Client: The target is a STAS/SEC14 domain-containing protein: MLTIIPDLPDHIFGVRASGEVTKDDLQQVLLPGLEKQSEQYKEIYYLLVLETDVQNFTAGAWIQDLIAGIKHLTEWKKIAIVTDQQAVEKFTDIFSYISPGEAKGYKLSELPIAIGWLSHKA

The starting binder is: SEEAERIIEDFIDESIEELEELGEELEEEEERLKEEGEDPEERRKRFFEIYIDLPHYFTDTYKKALKKKKEAEEQQ

Backbone model:
Amino acid sequence: MLTIIPDLPDHIFGVRASGEVTKDDLQQVLLPGLEKQSEQYKEIYYLLVLETDVQNFTAGAWIQDLIAGIKHLTEWKKIAIVTDQQAVEKFTDIFSYISPGEAKGYKLSELPIAIGWLSHKA
Amino acid sequence: SEEAERIIEDFIDESIEELEELGEELEEEEERLKEEGEDPEERRKRFFEIYIDLPHYFTDTYKKALKKKKEAEEQQ
């Protein structure tokens, strides 16, 4: 399940992932939210809080995540991934190689630091 | 330049089309494995490994598109 994180600075789009994350979650929550940010700001500051295991994403959810990444490829400015899981390092390394934006991993206890970093526009 | 902008747009469109086709294949495979009773943890681990590997493919293709874009801009 993806839920929108409220009370963030207007330029930041944030979601919380919990339980099973499906293709419908990405199509109904993630993709529309990113499209709105793209239309309004032409730049995307994104917060993902993973409260579930990344292996709880369905195959369709993974593909939609990649579609979202490529669809906005030139618009990513900052991505913060907040999780206690170590697998996120592979994503941030690949992202930094192909995009002019920045991607950083944070622990769940570091959520305020992640929001602070996203709040400073690059 | 118009040609340079189209090169990146073409990469994006083609990549999304490929991912949509792959997504349909993986969803069918996921359903088949569920019906066969494969352990959910092993199934999800397999699909996560595919997800991790795919960006390498698109990274190389994207760099080729960027090189073509730069060449088009220099010929203007």

Consultant: Every structure and binding outcome discussed here is computed, not measured.

Client: Categorise tyrosine in place of binder Phe48 with leucine in place of Phe58: affinity-enhancing, affinity-reducing or affinity-neutral.

Consultant: Predicted to be strongly affinity-reducing. Tyr48 keeps target Trp62 but loses target Val54 and Ala87, perhaps because its hydroxyl suits that nonpolar patch poorly. Leu58 still meets target Ile70.

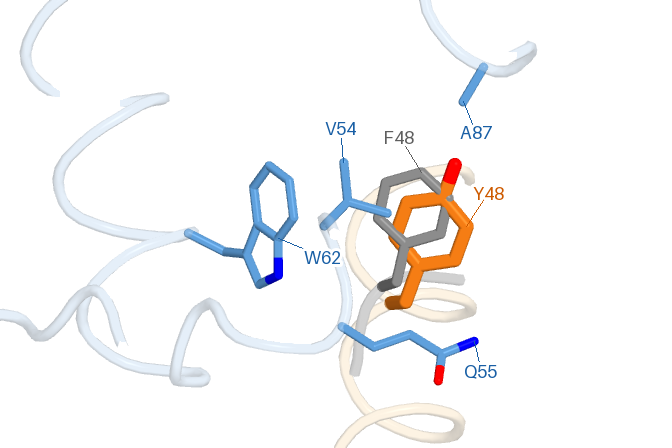
Tyrosine (orange) in place of Phe48 (gray), with target Val54, Gln55, Trp62 and Ala87 (blue). Each close-up shows one of several predicted models, with close polar atoms joined by dashes; the text counts only contacts that most of the models share.

Client: With valine in place of Phe11, leucine in place of Arg44 and arginine in place of Lys63, is binding stronger or weaker?

Consultant: Much weaker, as modelled. The substitutions respectively lose packing against target Leu73, a salt bridge to target Glu20 and a hydrogen bond to target Tyr97.

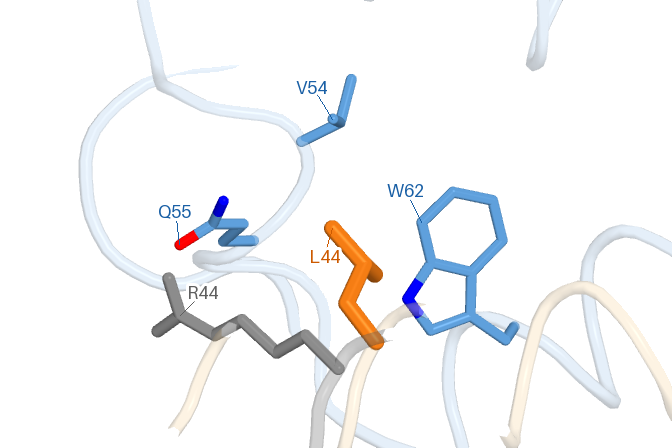
Leucine in place of Arg44, overlaid near target Val54, Gln55 and Trp62.

Client: Tag valine in place of Ile16, glutamate in place of Lys45 and serine in place of Lys63: better, worse or tie.

Consultant: Far worse, by prediction. Positions 16 and 45 keep their partners, but Ser63 releases target Tyr97, and binder Glu27 loses its salt bridge to target Lys23.

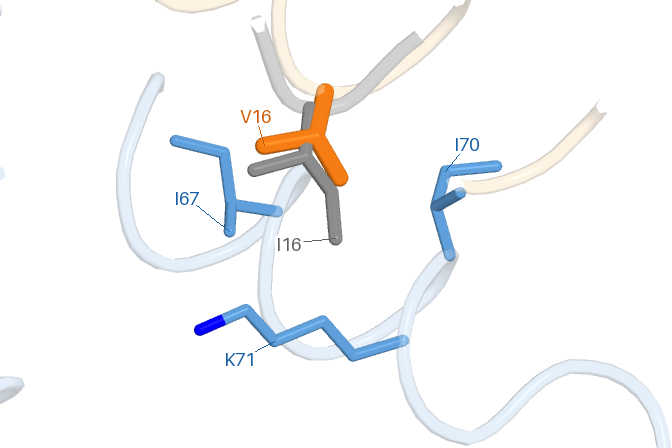
Valine in place of Ile16, with target Ile67, Ile70 and Lys71.

Client: Would a variant with valine in place of Leu26, glutamine in place of Glu27 and arginine in place of Pro55 bind less well?

Consultant: No, it is predicted to bind better, and becomes the incumbent. Pro55 touches target Ile94, whereas Arg55 hydrogen-bonds to the target backbone at Lys90 and Phe91. Removing proline may also steady the second helix, helping offset Glu27's lost salt bridge.

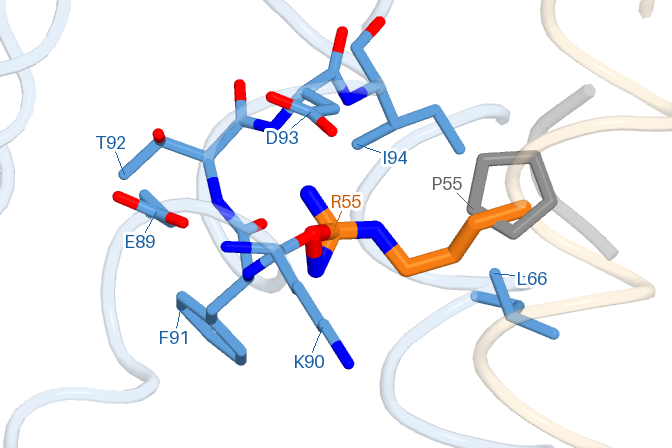
Arginine in place of Pro55, with target Leu66, Lys90, Phe91 and Ile94.

Client: Categorise glutamate in place of Gln27 with methionine in place of Phe47.

Consultant: Affinity-enhancing, as computed, and both carry forward. Glu27 regains the salt bridge to target Lys23 that neutral glutamine cannot make, a plausible contributor. Met47, like phenylalanine, covers target Ala59.

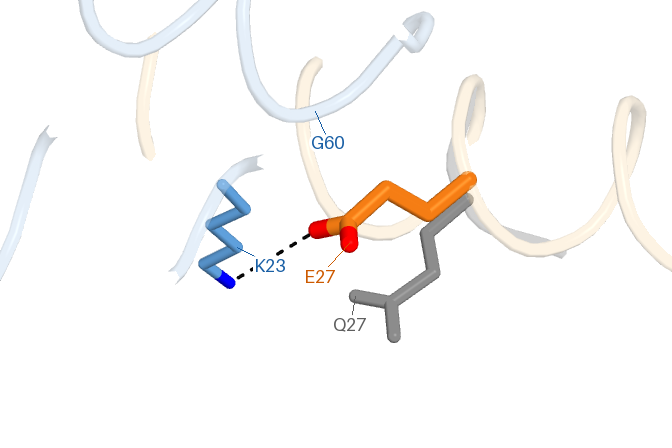
Glutamate in place of Gln27, with target Lys23 and Gly60.

Client: Stronger or weaker with phenylalanine in place of Ile12, leucine in place of Met47, isoleucine in place of Phe48 and alanine in place of Phe58?

Consultant: Much weaker, by prediction. Positions 12 and 47 hold their contacts, but Ile48 leaves target Val54, Gln55 and Trp62, and little Ala58 hardly reaches target Ile70.

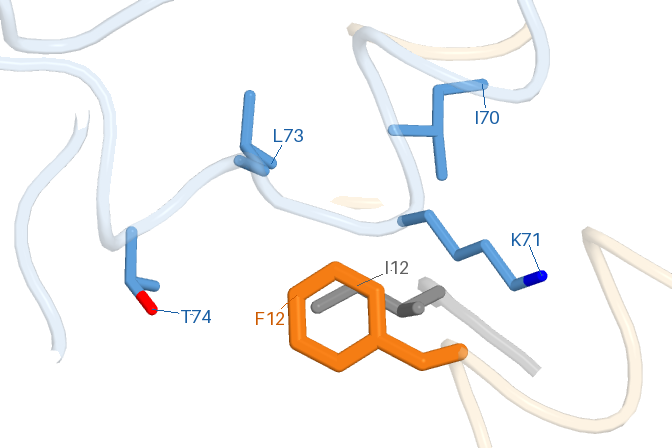
Phenylalanine in place of Ile12, with target Ile70 and Leu73.

Client: Tag this step: phenylalanine in place of Glu20, lysine in place of Tyr51, phenylalanine in place of Ile52 and glutamine in place of Tyr62.

Consultant: Worse, as modelled. Lys51 turns a hydrogen bond with target Asp65 into a salt bridge but loses target Leu66. Phe52 gains target Ile94, and Gln62 bonds to target Ile98's backbone, apparently without compensating.

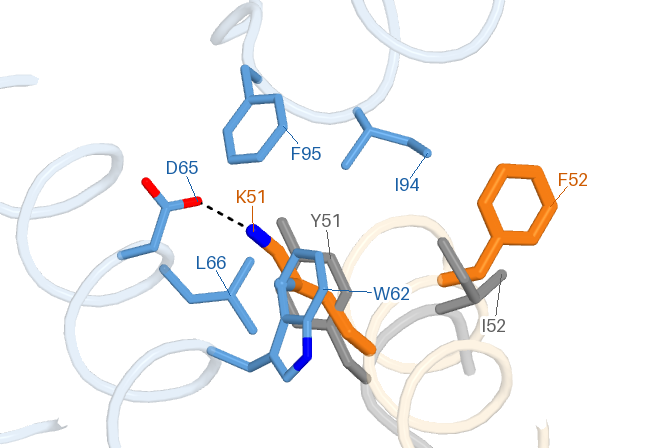
Lysine in place of Tyr51 and phenylalanine in place of Ile52, with target Asp65, Leu66 and Ile94.

Client: Would binding suffer with valine in place of Ile16, glycine in place of Arg44, valine in place of Met47 and lysine in place of Phe58?

Consultant: No, predicted binding is comparable, and the incumbent stays. Positions 44 and 58 loosen from target Gln55 and Ile70, while Val16 adds target Ile67, suggesting some tolerance at these sites.

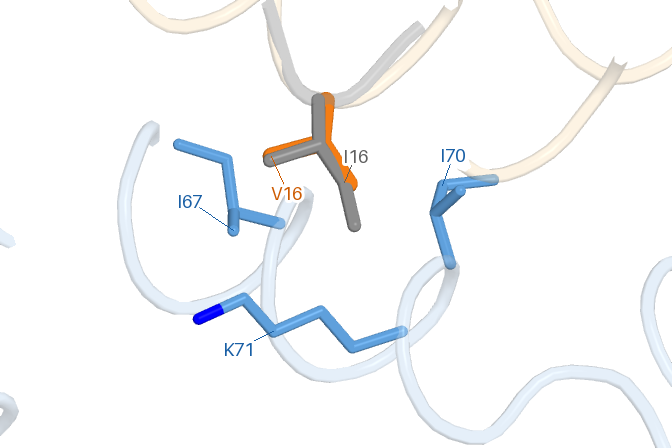
Valine in place of Ile16, with target Ile67, Ile70 and Lys71.

Client: Categorise lysine in place of Glu41, isoleucine in place of Tyr51, serine in place of His56 and serine in place of Thr59.

Consultant: Affinity-neutral by prediction, so none is kept. Ile51 gives up target Asp65 and Leu66 but retains Trp62 and adds Ile63, possibly an even trade. Ser59 loosens from target Tyr97; positions 41 and 56 lack steady contacts either way.

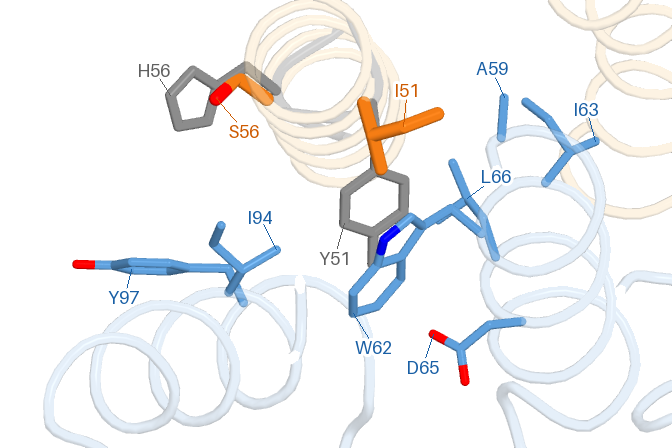
Isoleucine in place of Tyr51 and serine in place of His56, with target Trp62, Ile63 and Asp65.

Client: Stronger or weaker with arginine in place of Glu20, serine in place of Glu27, glutamine in place of Glu41 and methionine in place of Tyr62?

Consultant: Much weaker, as computed. Ser27 cannot form the salt bridge to target Lys23, Met62 loses target Ile98, and the binder's first helix sheds contacts with target Ile70 and Leu73.

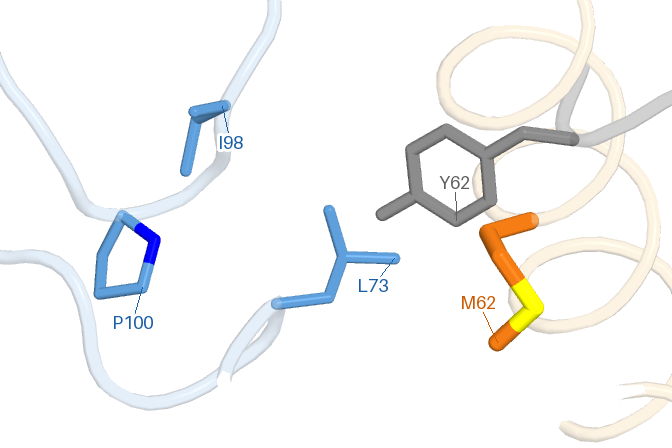
Methionine in place of Tyr62, with target Leu73, Ile98 and Pro100.

Client: Tag glutamine in place of Ile16, asparagine in place of Glu27 and tyrosine in place of Arg44.

Consultant: Far worse, by prediction. Tyr44 adds target Val54 and Trp62, but Asn27 exchanges the salt bridge for a hydrogen bond to target Gly60's backbone, and binder Tyr51 loses its bond to target Asp65.

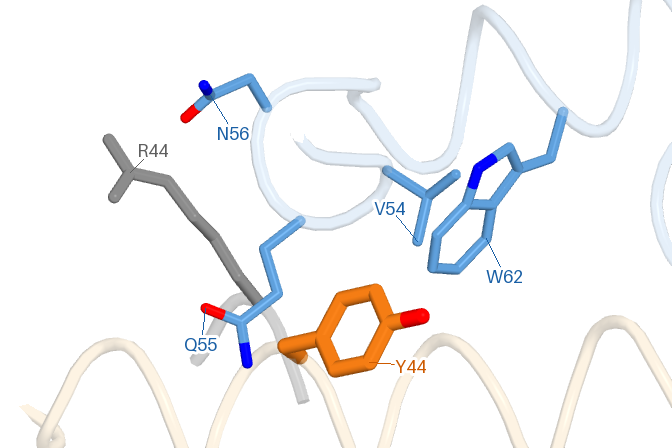
Tyrosine in place of Arg44, with target Val54, Gln55 and Trp62.

Client: Would binding suffer with glutamine in place of Glu27, valine in place of Phe48, tryptophan in place of Leu54 and methionine in place of Thr59?

Consultant: Yes, a large drop is predicted. Trp54 settles against target Leu66 and Ile70, but the salt bridge goes, and Val48 seems too short to reach target Trp62.

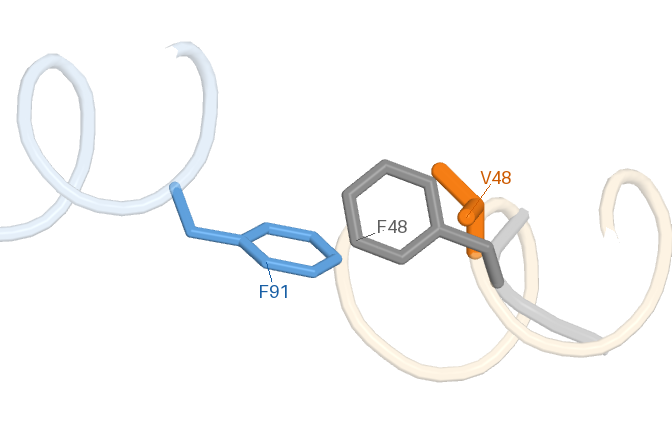
Valine in place of Phe48, overlaid, with target Phe91.

Client: Categorise tyrosine in place of Ile16, asparagine in place of Leu19, glycine in place of Leu54 and isoleucine in place of Thr59.

Consultant: Strongly affinity-reducing, as modelled. Asn19 loses target Ile63 and sits among the target's Leu66, Ile67 and Ile70, probably a costly place for a polar amide. Glycine may also destabilise the second helix.

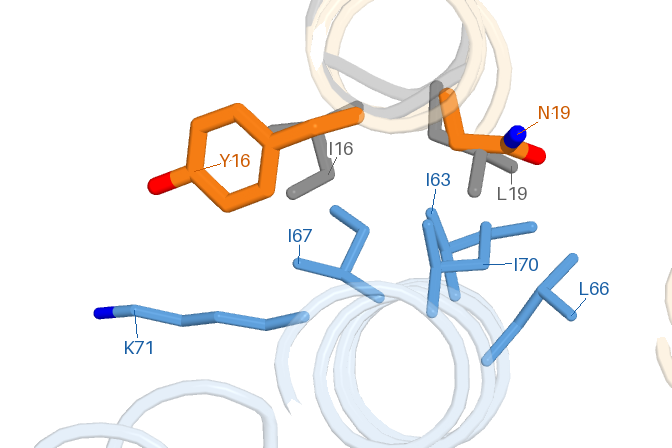
Asparagine in place of Leu19 and tyrosine in place of Ile16, with target Leu66, Ile67 and Ile70.

Client: Stronger or weaker with proline in place of Glu9, isoleucine in place of Leu22, leucine in place of Val26 and isoleucine in place of Met47?

Consultant: Stronger, by prediction, and all four carry forward. Where valine only grazes target Ala59, the longer Leu26 covers both it and target Ile63, which may help. Ile47 keeps target Ala59, Ile22 skims target Ile63, and Pro9 has no steady partner.

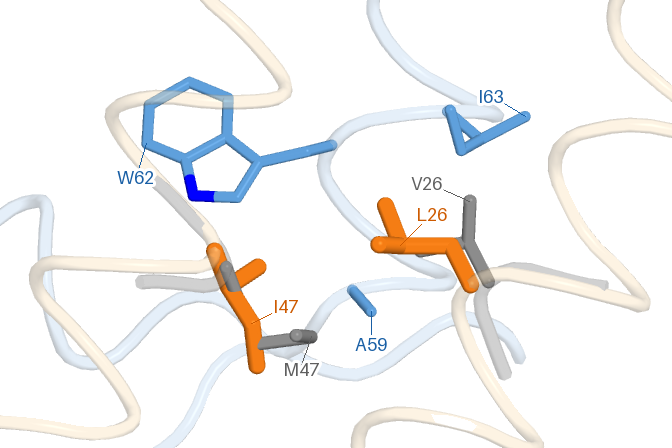
Leucine in place of Val26 and isoleucine in place of Met47, with target Ala59, Trp62 and Ile63.

Client: Tag glutamate in place of Arg44, lysine in place of Phe48, and phenylalanine in place of both Tyr51 and Arg55.

Consultant: Worse, as computed. Lys48 abandons target Val54 and Trp62, while the other substitutions remove hydrogen bonds to the target's Asn56, Asp65 and Ile94 backbone.

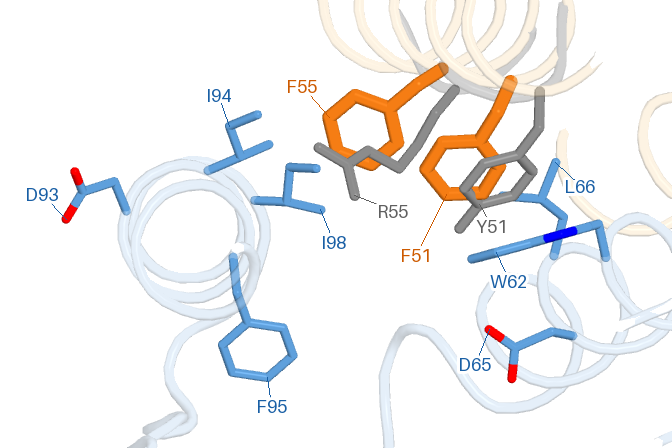
Phenylalanine in place of Arg55 and Tyr51, with target Trp62, Asp65 and Ile94.

Client: Would a variant with valine in place of Glu20 and methionine in place of Arg55 bind less well than the incumbent?

Consultant: No, about as well by prediction, so the incumbent stays. Met55 loses the backbone bond to target Ile94 but lies against the target's Leu66, Phe91 and Ile94, so nonpolar contact may compensate. Position 20 remains peripheral.

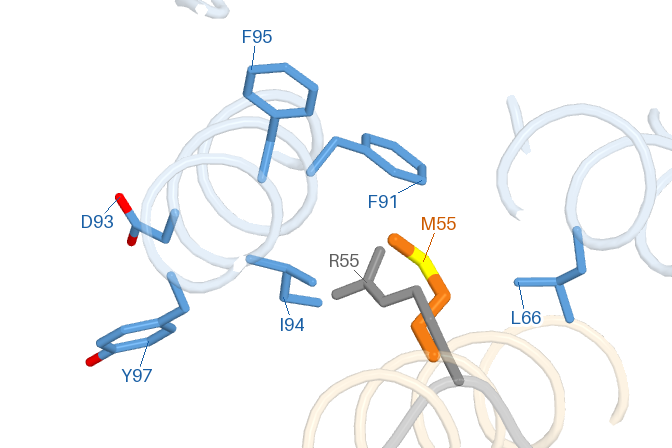
Methionine in place of Arg55, with target Leu66, Phe91 and Ile94.

Client: Categorise leucine in place of Ile12, phenylalanine in place of Ile47, glutamine in place of Leu54 and serine in place of Arg55.

Consultant: Predicted to be affinity-reducing. Leu12 only brushes target Ile70 and Leu73, which isoleucine holds, and Ser55 lacks arginine's bond to target Ile94. Phe47 keeps target Ala59.

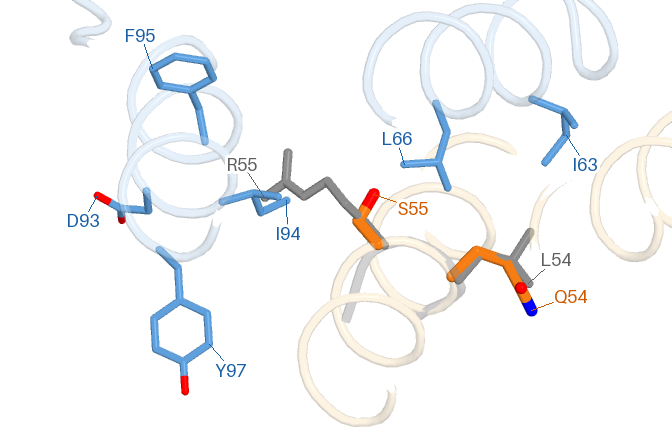
Serine in place of Arg55 and glutamine in place of Leu54, with target Leu66 and Ile94.

Client: Stronger or weaker with methionine in place of Ile8 and tyrosine in place of Gly23?

Consultant: Much weaker, as modelled. Tyr23 gains the target's Lys23, Gly60 and Ile63, but binder Glu27 loses its salt bridge, perhaps crowded out by the ring. Position 8 stays marginal.

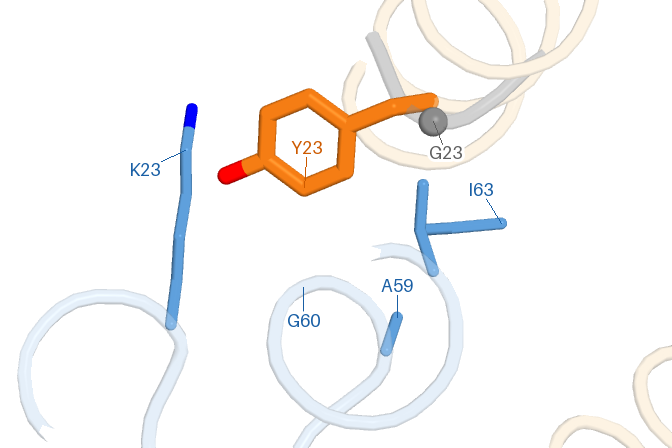
Tyrosine in place of Gly23, with target Lys23, Gly60 and Ile63.

Client: Which design comes out best?

Consultant: The one from step fourteen, predicted to bind far better than the start. It carries Pro9, Ile22, Ile47 and Arg55, with Leu26 and Glu27 restored: SEEAERIIPDFIDESIEELEEIGEELEEEEERLKEEGEDPEERRKRIFEIYIDLRHYFTDTYKKALKKKKEAEEQQ

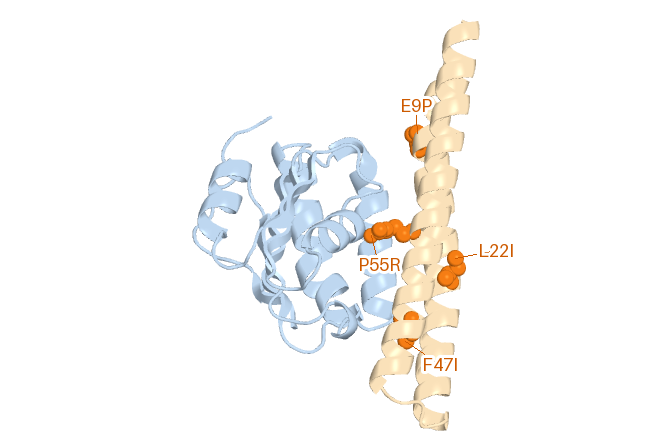
The final complex, with the target pale blue, the binder pale orange and side chains differing from the start as orange spheres.

Client: What does this target want from a binder?

Consultant: The predictions favour a nonpolar stripe on the first helix: Phe11, Ile12, Leu19 and Leu26 against the target's Leu73, Ile70, Ile67, Leu66 and Ile63. On the second helix they favour Phe48 and tyrosine or isoleucine at 51 against target Trp62, a long, flexible arginine or methionine at 55 near target Ile94, and Tyr62 against target Leu73. They also favour Glu27 paired with target Lys23, though one step improves without it.

They argue against replacing Phe48, putting a polar residue at binder position 19 or adding bulk at 23. Since every step combines substitutions, each of these preferences remains an inference.